The target is the reverse transcriptase RNase H-like domain-containing protein from Durocryptodira, and the binder is a 74-residue minibinder.

Target sequence: MSLRPPNYSKPFHLFVHERGGIASGVLTQLSGPHHFPLAFYSQQIDPVAQETPSCTRTLAAAALLITKAKSLTLGHFTTVWTSHALVNFCGNK

Starting binder sequence, the first parent sequence: PPPPDDVAIAFRDPDRQIEFLRLLIALAGSDAGRSALRRLQAAGRRGEDAARRASEEIFDELLREVRRRRRRRQ

This is the structural model for those sequences.
Amino acid sequence: MSLRPPNYSKPFHLFVHERGGIASGVLTQLSGPHHFPLAFYSQQIDPVAQETPSCTRTLAAAALLITKAKSLTLGHFTTVWTSHALVNFCGNK
Amino acid sequence: PPPPDDVAIAFRDPDRQIEFLRLLIALAGSDAGRSALRRLQAAGRRGEDAARRASEEIFDELLREVRRRRRRRQ
Repeated sequence: MSLRPPNYSKPFHLFVHERGGIASGVLTQLSGPHHFPLAFYSQQIDPVAQETPSCTRTLAAAALLITKAKSLTLGHFTTVWTSHALVNFCGNK
Repeated sequence: PPPPDDVAIAFRDPDRQIEFLRLLIALAGSDAGRSALRRLQAAGRRGEDAARRASEEIFDELLREVRRRRRRRQ
């Protein structure tokens, strides 16, 4: 598979999810109305973190994947998107 | 396009994004942390520029709160 190089004139988007201690995400940029994947990430979060609430796990997953994505984003503008369920995990339910 | 209601965190610098997430982790379960997440969700519905402005404002607020909690422990 031939990956396109990132277009550093455009912002990056990183979609992050966590399930069962596994951080997963996709780094994209828009091409017209379509997100174009640049990289996919899958990594286990720290096993000690498995005992933490879903709120903390999701935030940790985001931080982990942002770090992993730095090799491609090189410090350029990136918006990180996490599930709206995060509000429930951390907010009131 | 991103799903509506997702929480959006937007900074120009990924190191600031990571610091922001660490502040949110430190304040997880607190009223300040919960309020921050609801504000980020609301800003994300308005778009990336709103998310960025909210992220920067909330960062300063959370940093002050963490510093205040550290002083209480001394």

Structures and effects alike are computed: each outcome is read from a predicted interface, and no experiment has confirmed any of them.

The first step combines P2E and A10S. Together they are predicted to have no effect on binding, so the parent sequence stays as it is. P2, in the binder's N-terminal loop, only grazes the target's F15 and H35, and E2 keeps just the H35 contact. A10, in the loop after the binder's strand, rests on F77 and T79. S10 gives up F77 but hydrogen-bonds to T79, a trade that may roughly balance.

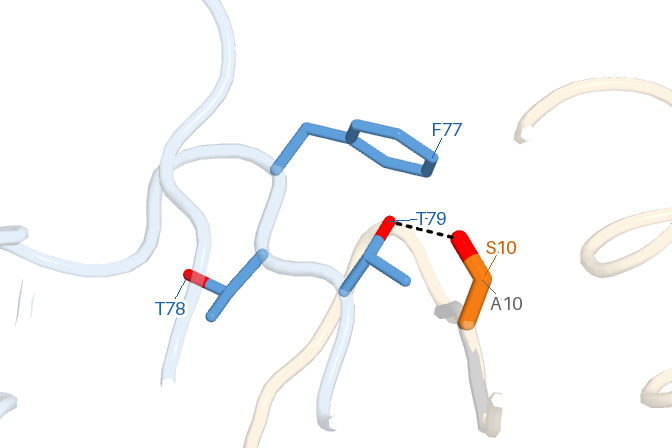
A10S in close-up, with the old side chain in gray, the new one in orange and target residues F77, T78 and T79 in blue. These views use one predicted model apiece and draw its polar contacts as dashes; only those that persist from model to model count as bonds in the text.

Next come F11W, in the same loop, and I18V, on the first helix. This pair is likely, relative to the parent sequence, beneficial for binding the target, and both mutations are carried forward. F11 lies lightly against F77 and T78; W11 adds a backbone-to-backbone hydrogen bond with T78. I18 sits on I66 and T67, while the shorter V18 settles on A63 and I66. The extra hydrogen bond may help, but the two changes are not separated.

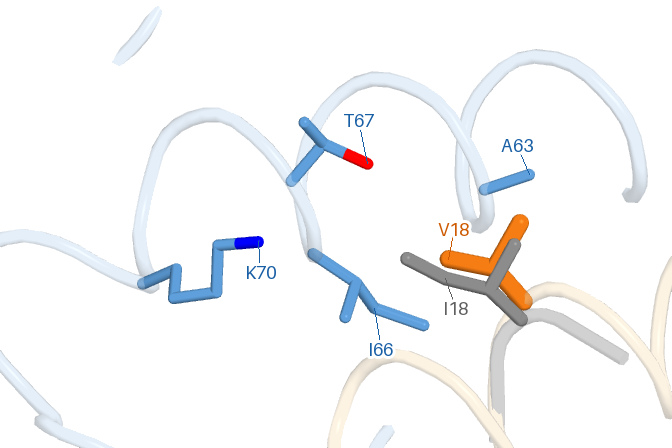
I18V beside target residues A63, I66, T67 and K70.

The following step tries A10I and R38I. The double substitution is predicted to reduce affinity for the target by a large margin, and the parent sequence is kept. I10 still meets T79 but loses F77. On the second helix, R38 lies along V87, and I38 hardly reaches it. Both positions give up contact, which plausibly contributes, though neither can be blamed alone.

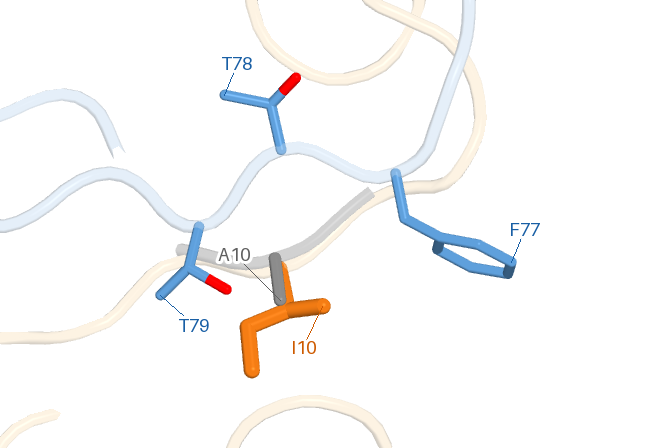
A10I beside target residues F77, T78 and T79.

R12K and Q17E are tested together. With them, the predicted association of this binder with the target seems to deteriorate badly, and neither is kept. K12 holds the same F77 contact as R12. Q17, on the first helix, touches I66 and uses its side chain to hydrogen-bond to the backbone of T78; E17 keeps I66 but loses that bond. The lost bond is a likely factor. V7 also loses its contact with L86, while E48 gains a hydrogen bond to T79.

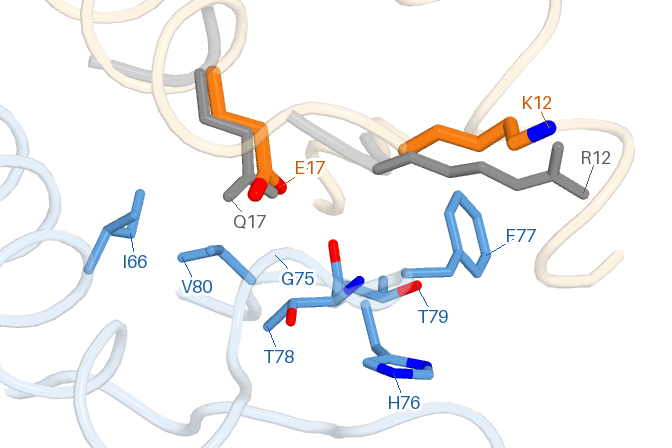
Q17E and R12K near target residues I66, F77, T78 and T79.

A8G and I9M both fall in the binder's short strand. The pair is predicted to weaken binding, and the parent sequence stands. A8 rests its small side chain on W81, and G8, with no side chain, only brushes V80 and W81. M9 keeps the backbone pairing with V80 that I9 makes. Less nonpolar surface against W81 may be part of the cost, although I25 also loses A60.

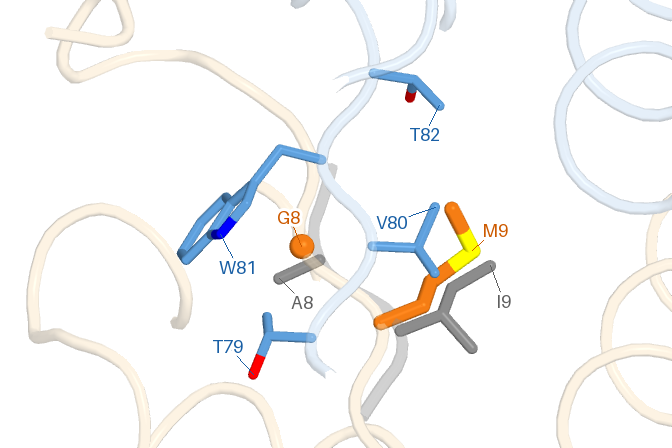
I9M and A8G along target residues T79, V80, W81 and T82.

W11V and G44I form the next pair. They are likely, relative to the parent sequence, strongly detrimental to binding the target in the model, so W11 and G44 remain. W11 has its backbone hydrogen bond with T78, and G44, at the end of the second helix, lies near W81 with little contact. The prediction does not place either new residue reliably, so the contacts offer no explanation for the drop.

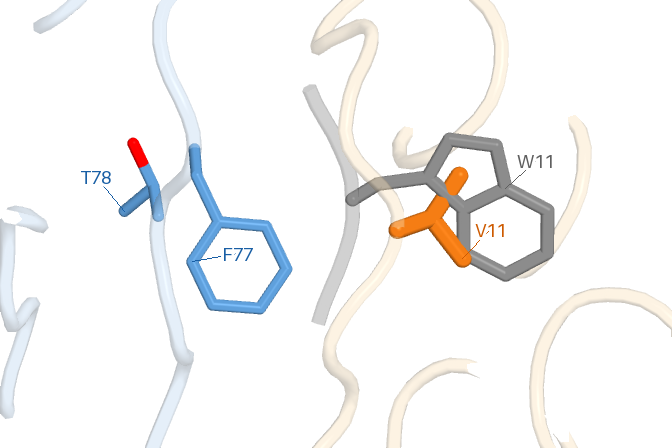
W11V near target residues F77 and T78.

P3S and L21I come together. The double substitution is predicted to reduce affinity for the target, and both are set aside. P3 has no lasting contact with the target, and neither does S3. L21, on the first helix, sits on A62 and A63; I21 keeps both and adds L59. P2 gains F15 and W81, while I25 loses A60. More contacts appear than vanish, so the decline is not explained by them.

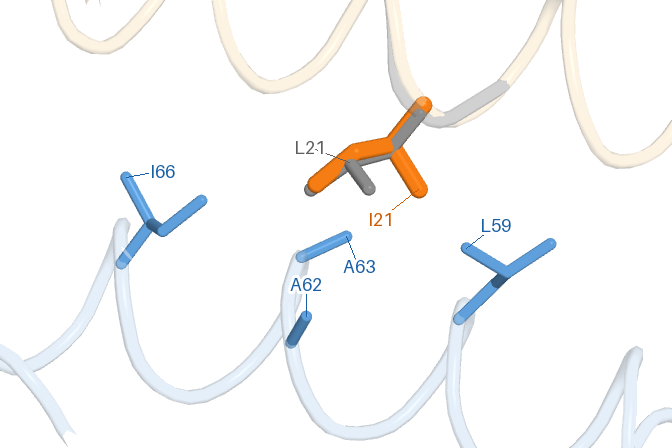
L21I against target residues L59, A62, A63 and I66.

Now A8M, in the strand, is paired with Q41V, on the second helix. With both in place, the predicted association with the target seems to deteriorate sharply, and the parent sequence is unchanged. V41 keeps Q41's contact with V87. M8 gives up W81 for a backbone hydrogen bond with V80, while neighboring V7 loses its backbone bond with T82. The larger side chain may disturb the strand's pairing, an inference the paired design cannot prove.

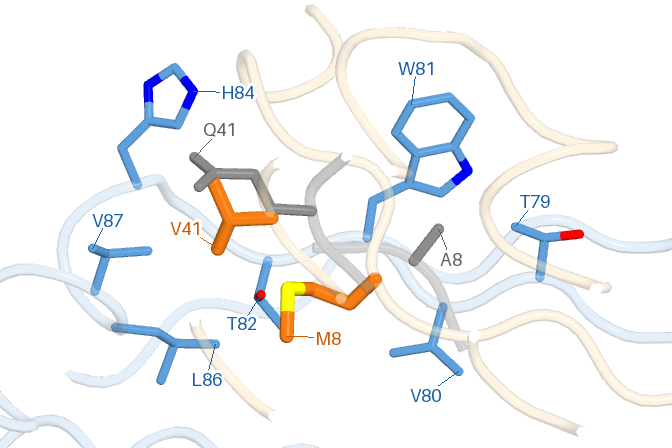
A8M and Q41V near target residues V80, W81, T82 and V87.

L21I returns, this time with E48P at the start of the third helix. The pair is predicted to improve binding, and both mutations join the parent sequence. I21 again spans L59, A62 and A63. E48 hydrogen-bonds to H13, whereas P48 leaves H13 and lies on F77 and T79. A nonpolar residue may suit F77 better than a charged one. Since L21I also appears in a losing pair, its own effect remains open.

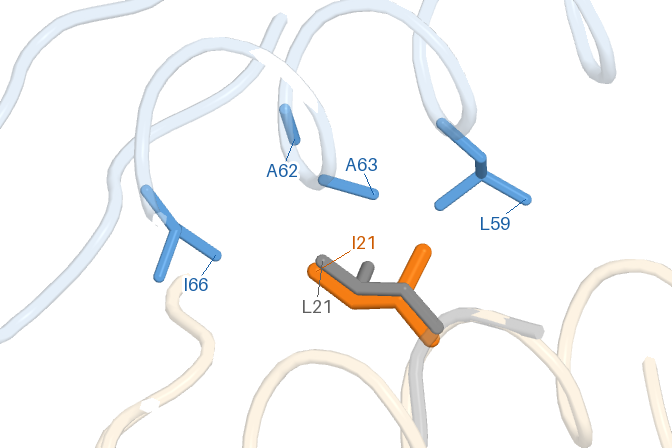
L21I on target residues L59, A62, A63 and I66.

P14R, at the start of the first helix, is combined with D49L on the third. The pair is likely, relative to the parent sequence, detrimental to binding the target, as modelled, and is not kept. P14 sits on K70 and G75. R14 still touches K70 but brings a second positive charge close to it, and neighboring D15 loses its salt bridge with K70. Charge repulsion is a reasonable explanation. D49 has only a faint contact with F77, and L49 has none that lasts.

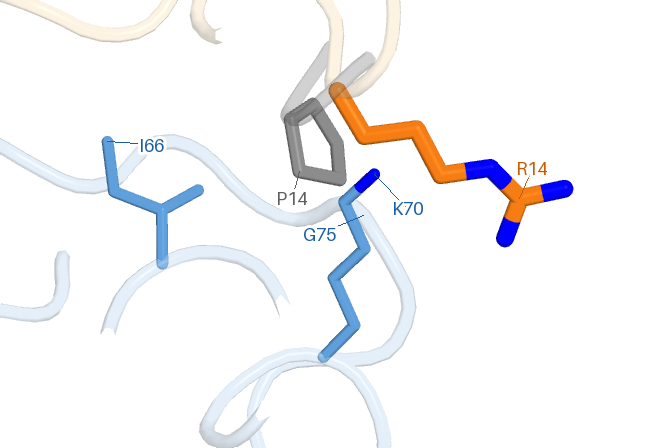
P14R near target residues I66, K70 and G75.

The next step pairs W11M with I58L. The double substitution is predicted to enhance affinity for the target, and both mutations are carried forward. M11 loses the backbone hydrogen bond to T78 and touches F77 and T78 only lightly. Residue 58, on the third helix, has no steady contact with the target before or after. P2 gains F15, but the contacts do not clearly account for the gain.

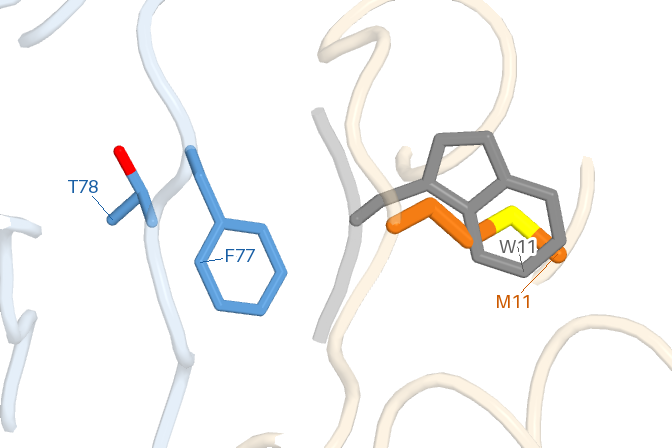
W11M beside target residues F77 and T78.

Q17L and L37A follow. With them, the predicted association of binder and target seems to deteriorate, and the parent sequence holds. L17 stays on I66 but loses the side-chain hydrogen bond to the backbone of T78. On the second helix, L37 covers L86 and C90; the smaller A37 misses both and meets V87 instead. A lost polar contact and a lost nonpolar one could each contribute.

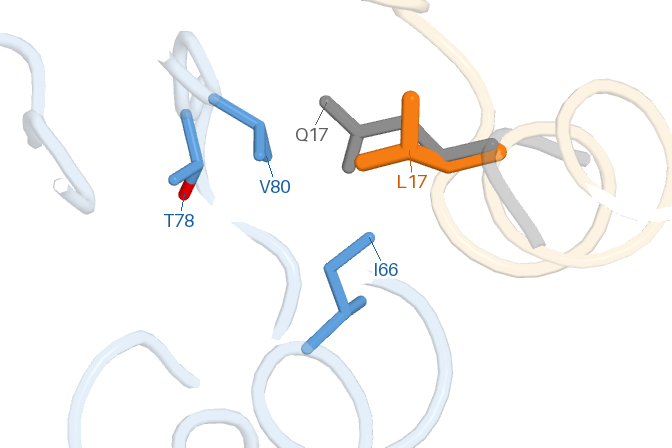
Q17L near target residues I66, T78 and V80.

A8V and I25V both shorten or thicken nonpolar side chains, one in the strand and one on the first helix. Together they are predicted to weaken binding greatly, and neither is kept. V8 still rests on W81 and V25 still reaches L59, so the direct contacts survive. D6, however, loses its side-chain hydrogen bond to the backbone of H84. The bulkier residue at 8 may disturb its surroundings, but that is tentative.

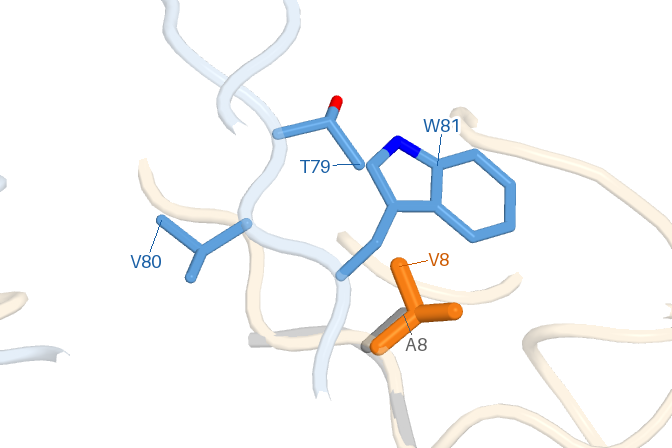
A8V beside target residues T79, V80 and W81.

P1Y is tried with V18I. The pair is likely, relative to the parent sequence, neutral for binding the target by this prediction, and the parent sequence does not change. P1 sits on H35, and Y1 makes only slight contact with P33 and H35. I18 keeps I66 but loses A63, and P2 loses F15. These small losses carry no visible penalty, and the contacts do not say why.

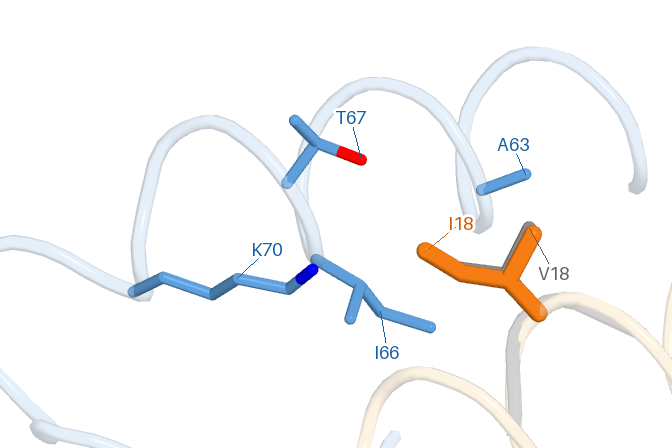
V18I near target residues A63, I66, T67 and K70.

M11E and P48N are made together. The double substitution is predicted to reduce affinity for the target severely, and both are dropped. E11 keeps the light touch on F77 and T78 that M11 has, but places a negative charge there. P48 lies on F77, while the polar N48 only skims P11, H13, T79 and W81. Poorer nonpolar contact with F77 may matter. R34 also loses C90, and V7 loses a backbone hydrogen bond to T82.

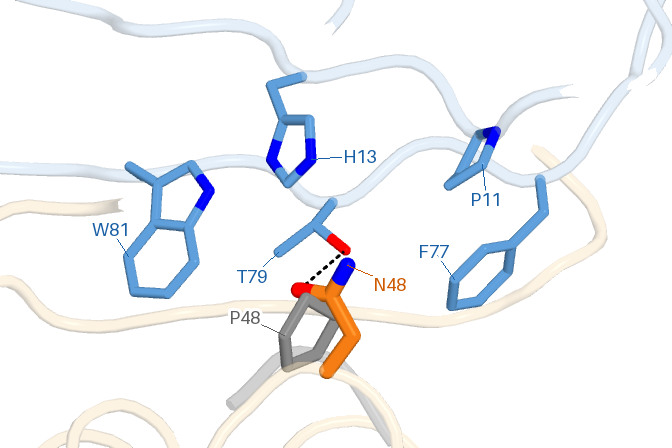
P48N near target residues P11, H13, F77, T79 and W81.

L24M, on the first helix, is joined by L37F, on the second. With both, the predicted association with the target seems to deteriorate heavily, and the two leucines stay. L24 rests on L59, which M24 barely meets. F37 keeps L86 and C90 and even adds L59. The larger ring may fit poorly despite its added contact, but the contacts themselves do not show this.

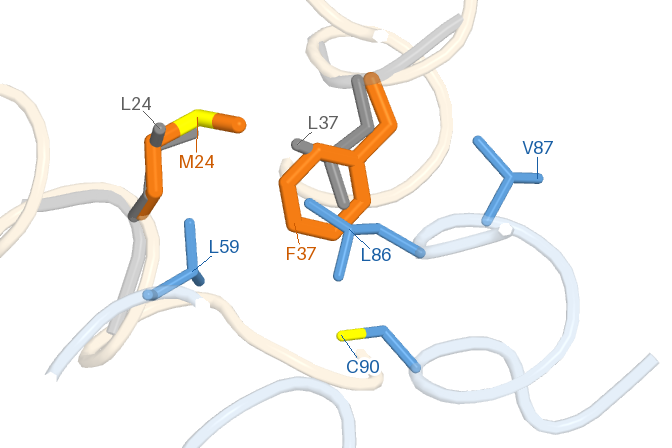
L37F and L24M near target residues L59, L86, V87 and C90.

R34M and L37R both alter the second helix. They are predicted to weaken binding by a wide margin, and the parent sequence is retained. R34 lies on C90 and G91, and M34 finds no stable contact. R37 trades L86 and C90 for V87, placing a charge where a nonpolar side chain had been. That may be costly. P2, D5 and V7 also lose contacts, with F15, H84 and L86 respectively.

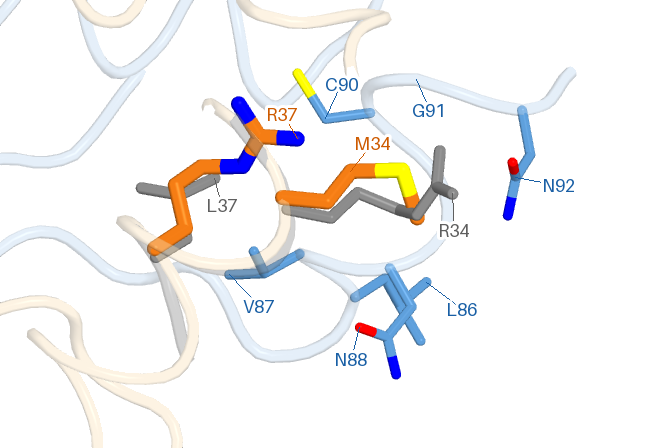
L37R and R34M near target residues L86, V87, C90 and G91.

P2G, in the N-terminal loop, is paired with G33Q, at the start of the second helix. The pair is likely, relative to the parent sequence, beneficial for binding the target in the prediction, and both mutations are adopted. G2 only skims F15 and W81, where P2 had sat firmly, but P3 picks up F15. G33 touches nothing steadily, while Q33 reaches C90. That new contact may help, even though V7 loses one backbone hydrogen bond to T82.

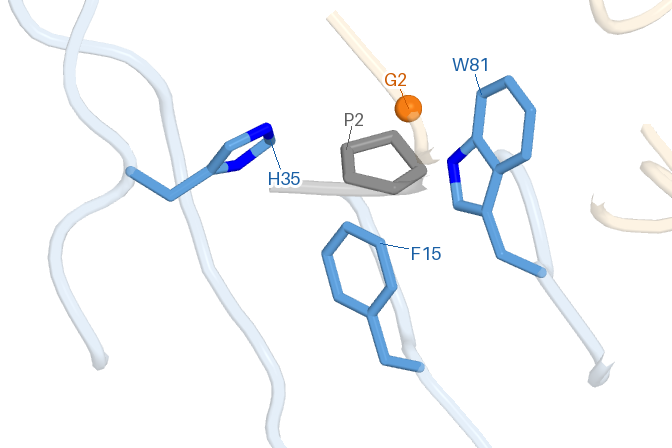
P2G near target residues F15, H35 and W81.

M11E comes back, now with I25V. The double substitution is predicted to reduce affinity for the target, and neither is kept. E11 again touches F77 and T78 lightly, bringing charge to a spot where M11 is uncharged. I25 covers T56 and L59, and the shorter V25 holds only L59. Either change could contribute.

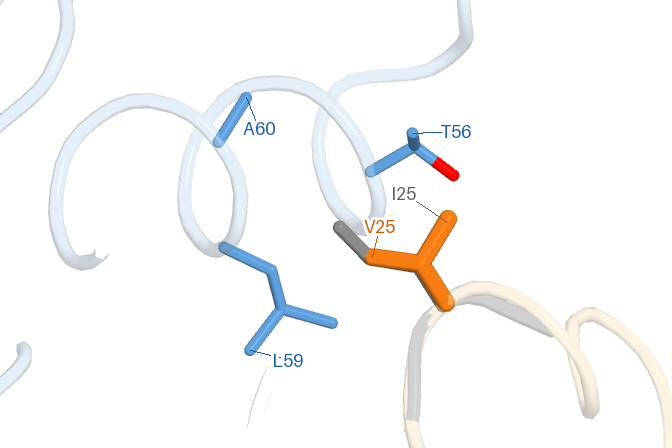
I25V beside target residues T56, L59 and A60.

The best design overall is therefore the parent sequence set by P2G and G33Q, which also carries F11M, I18V, L21I, E48P and I58L. It is predicted to bind far better than the starting sequence.

Final binder sequence: PGPPDDVAIAMRDPDRQVEFIRLLIALAGSDAQRSALRRLQAAGRRGPDAARRASEELFDELLREVRRRRRRRQ

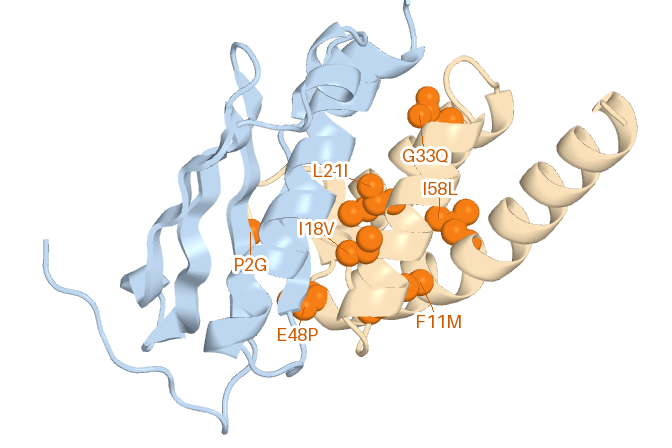
The whole final complex, with the target in pale blue, the binder in pale orange and the side chains that differ from the start as orange spheres.

What does this target want from a binder? The predictions favor a short strand whose backbone pairs with the target's V80 and T82 through I9 and V7. Between them, position 8 favors small alanine against W81: glycine, methionine and valine all appear in losing pairs.

On the first helix, the predictions favor nonpolar side chains at 18, 21, 24 and 25, facing the target's L59, A62, A63 and I66. Valine and isoleucine seem interchangeable at 18. Q17 is worth keeping for its bond to the backbone of T78, since glutamate and leucine both lose it in weaker designs. Near K70, keep D15's negative charge and avoid adding a positive one at 14.

On the second helix, leucine is favored at 37, against L86 and C90; alanine, phenylalanine and arginine all sit in losing pairs. R34 and Q33 add contact at C90.

Around F77, the predictions favor uncharged residues: methionine at 11, where glutamate loses in both its pairs, and proline at 48. Because every step changes two residues, these remain leanings to test one mutation at a time.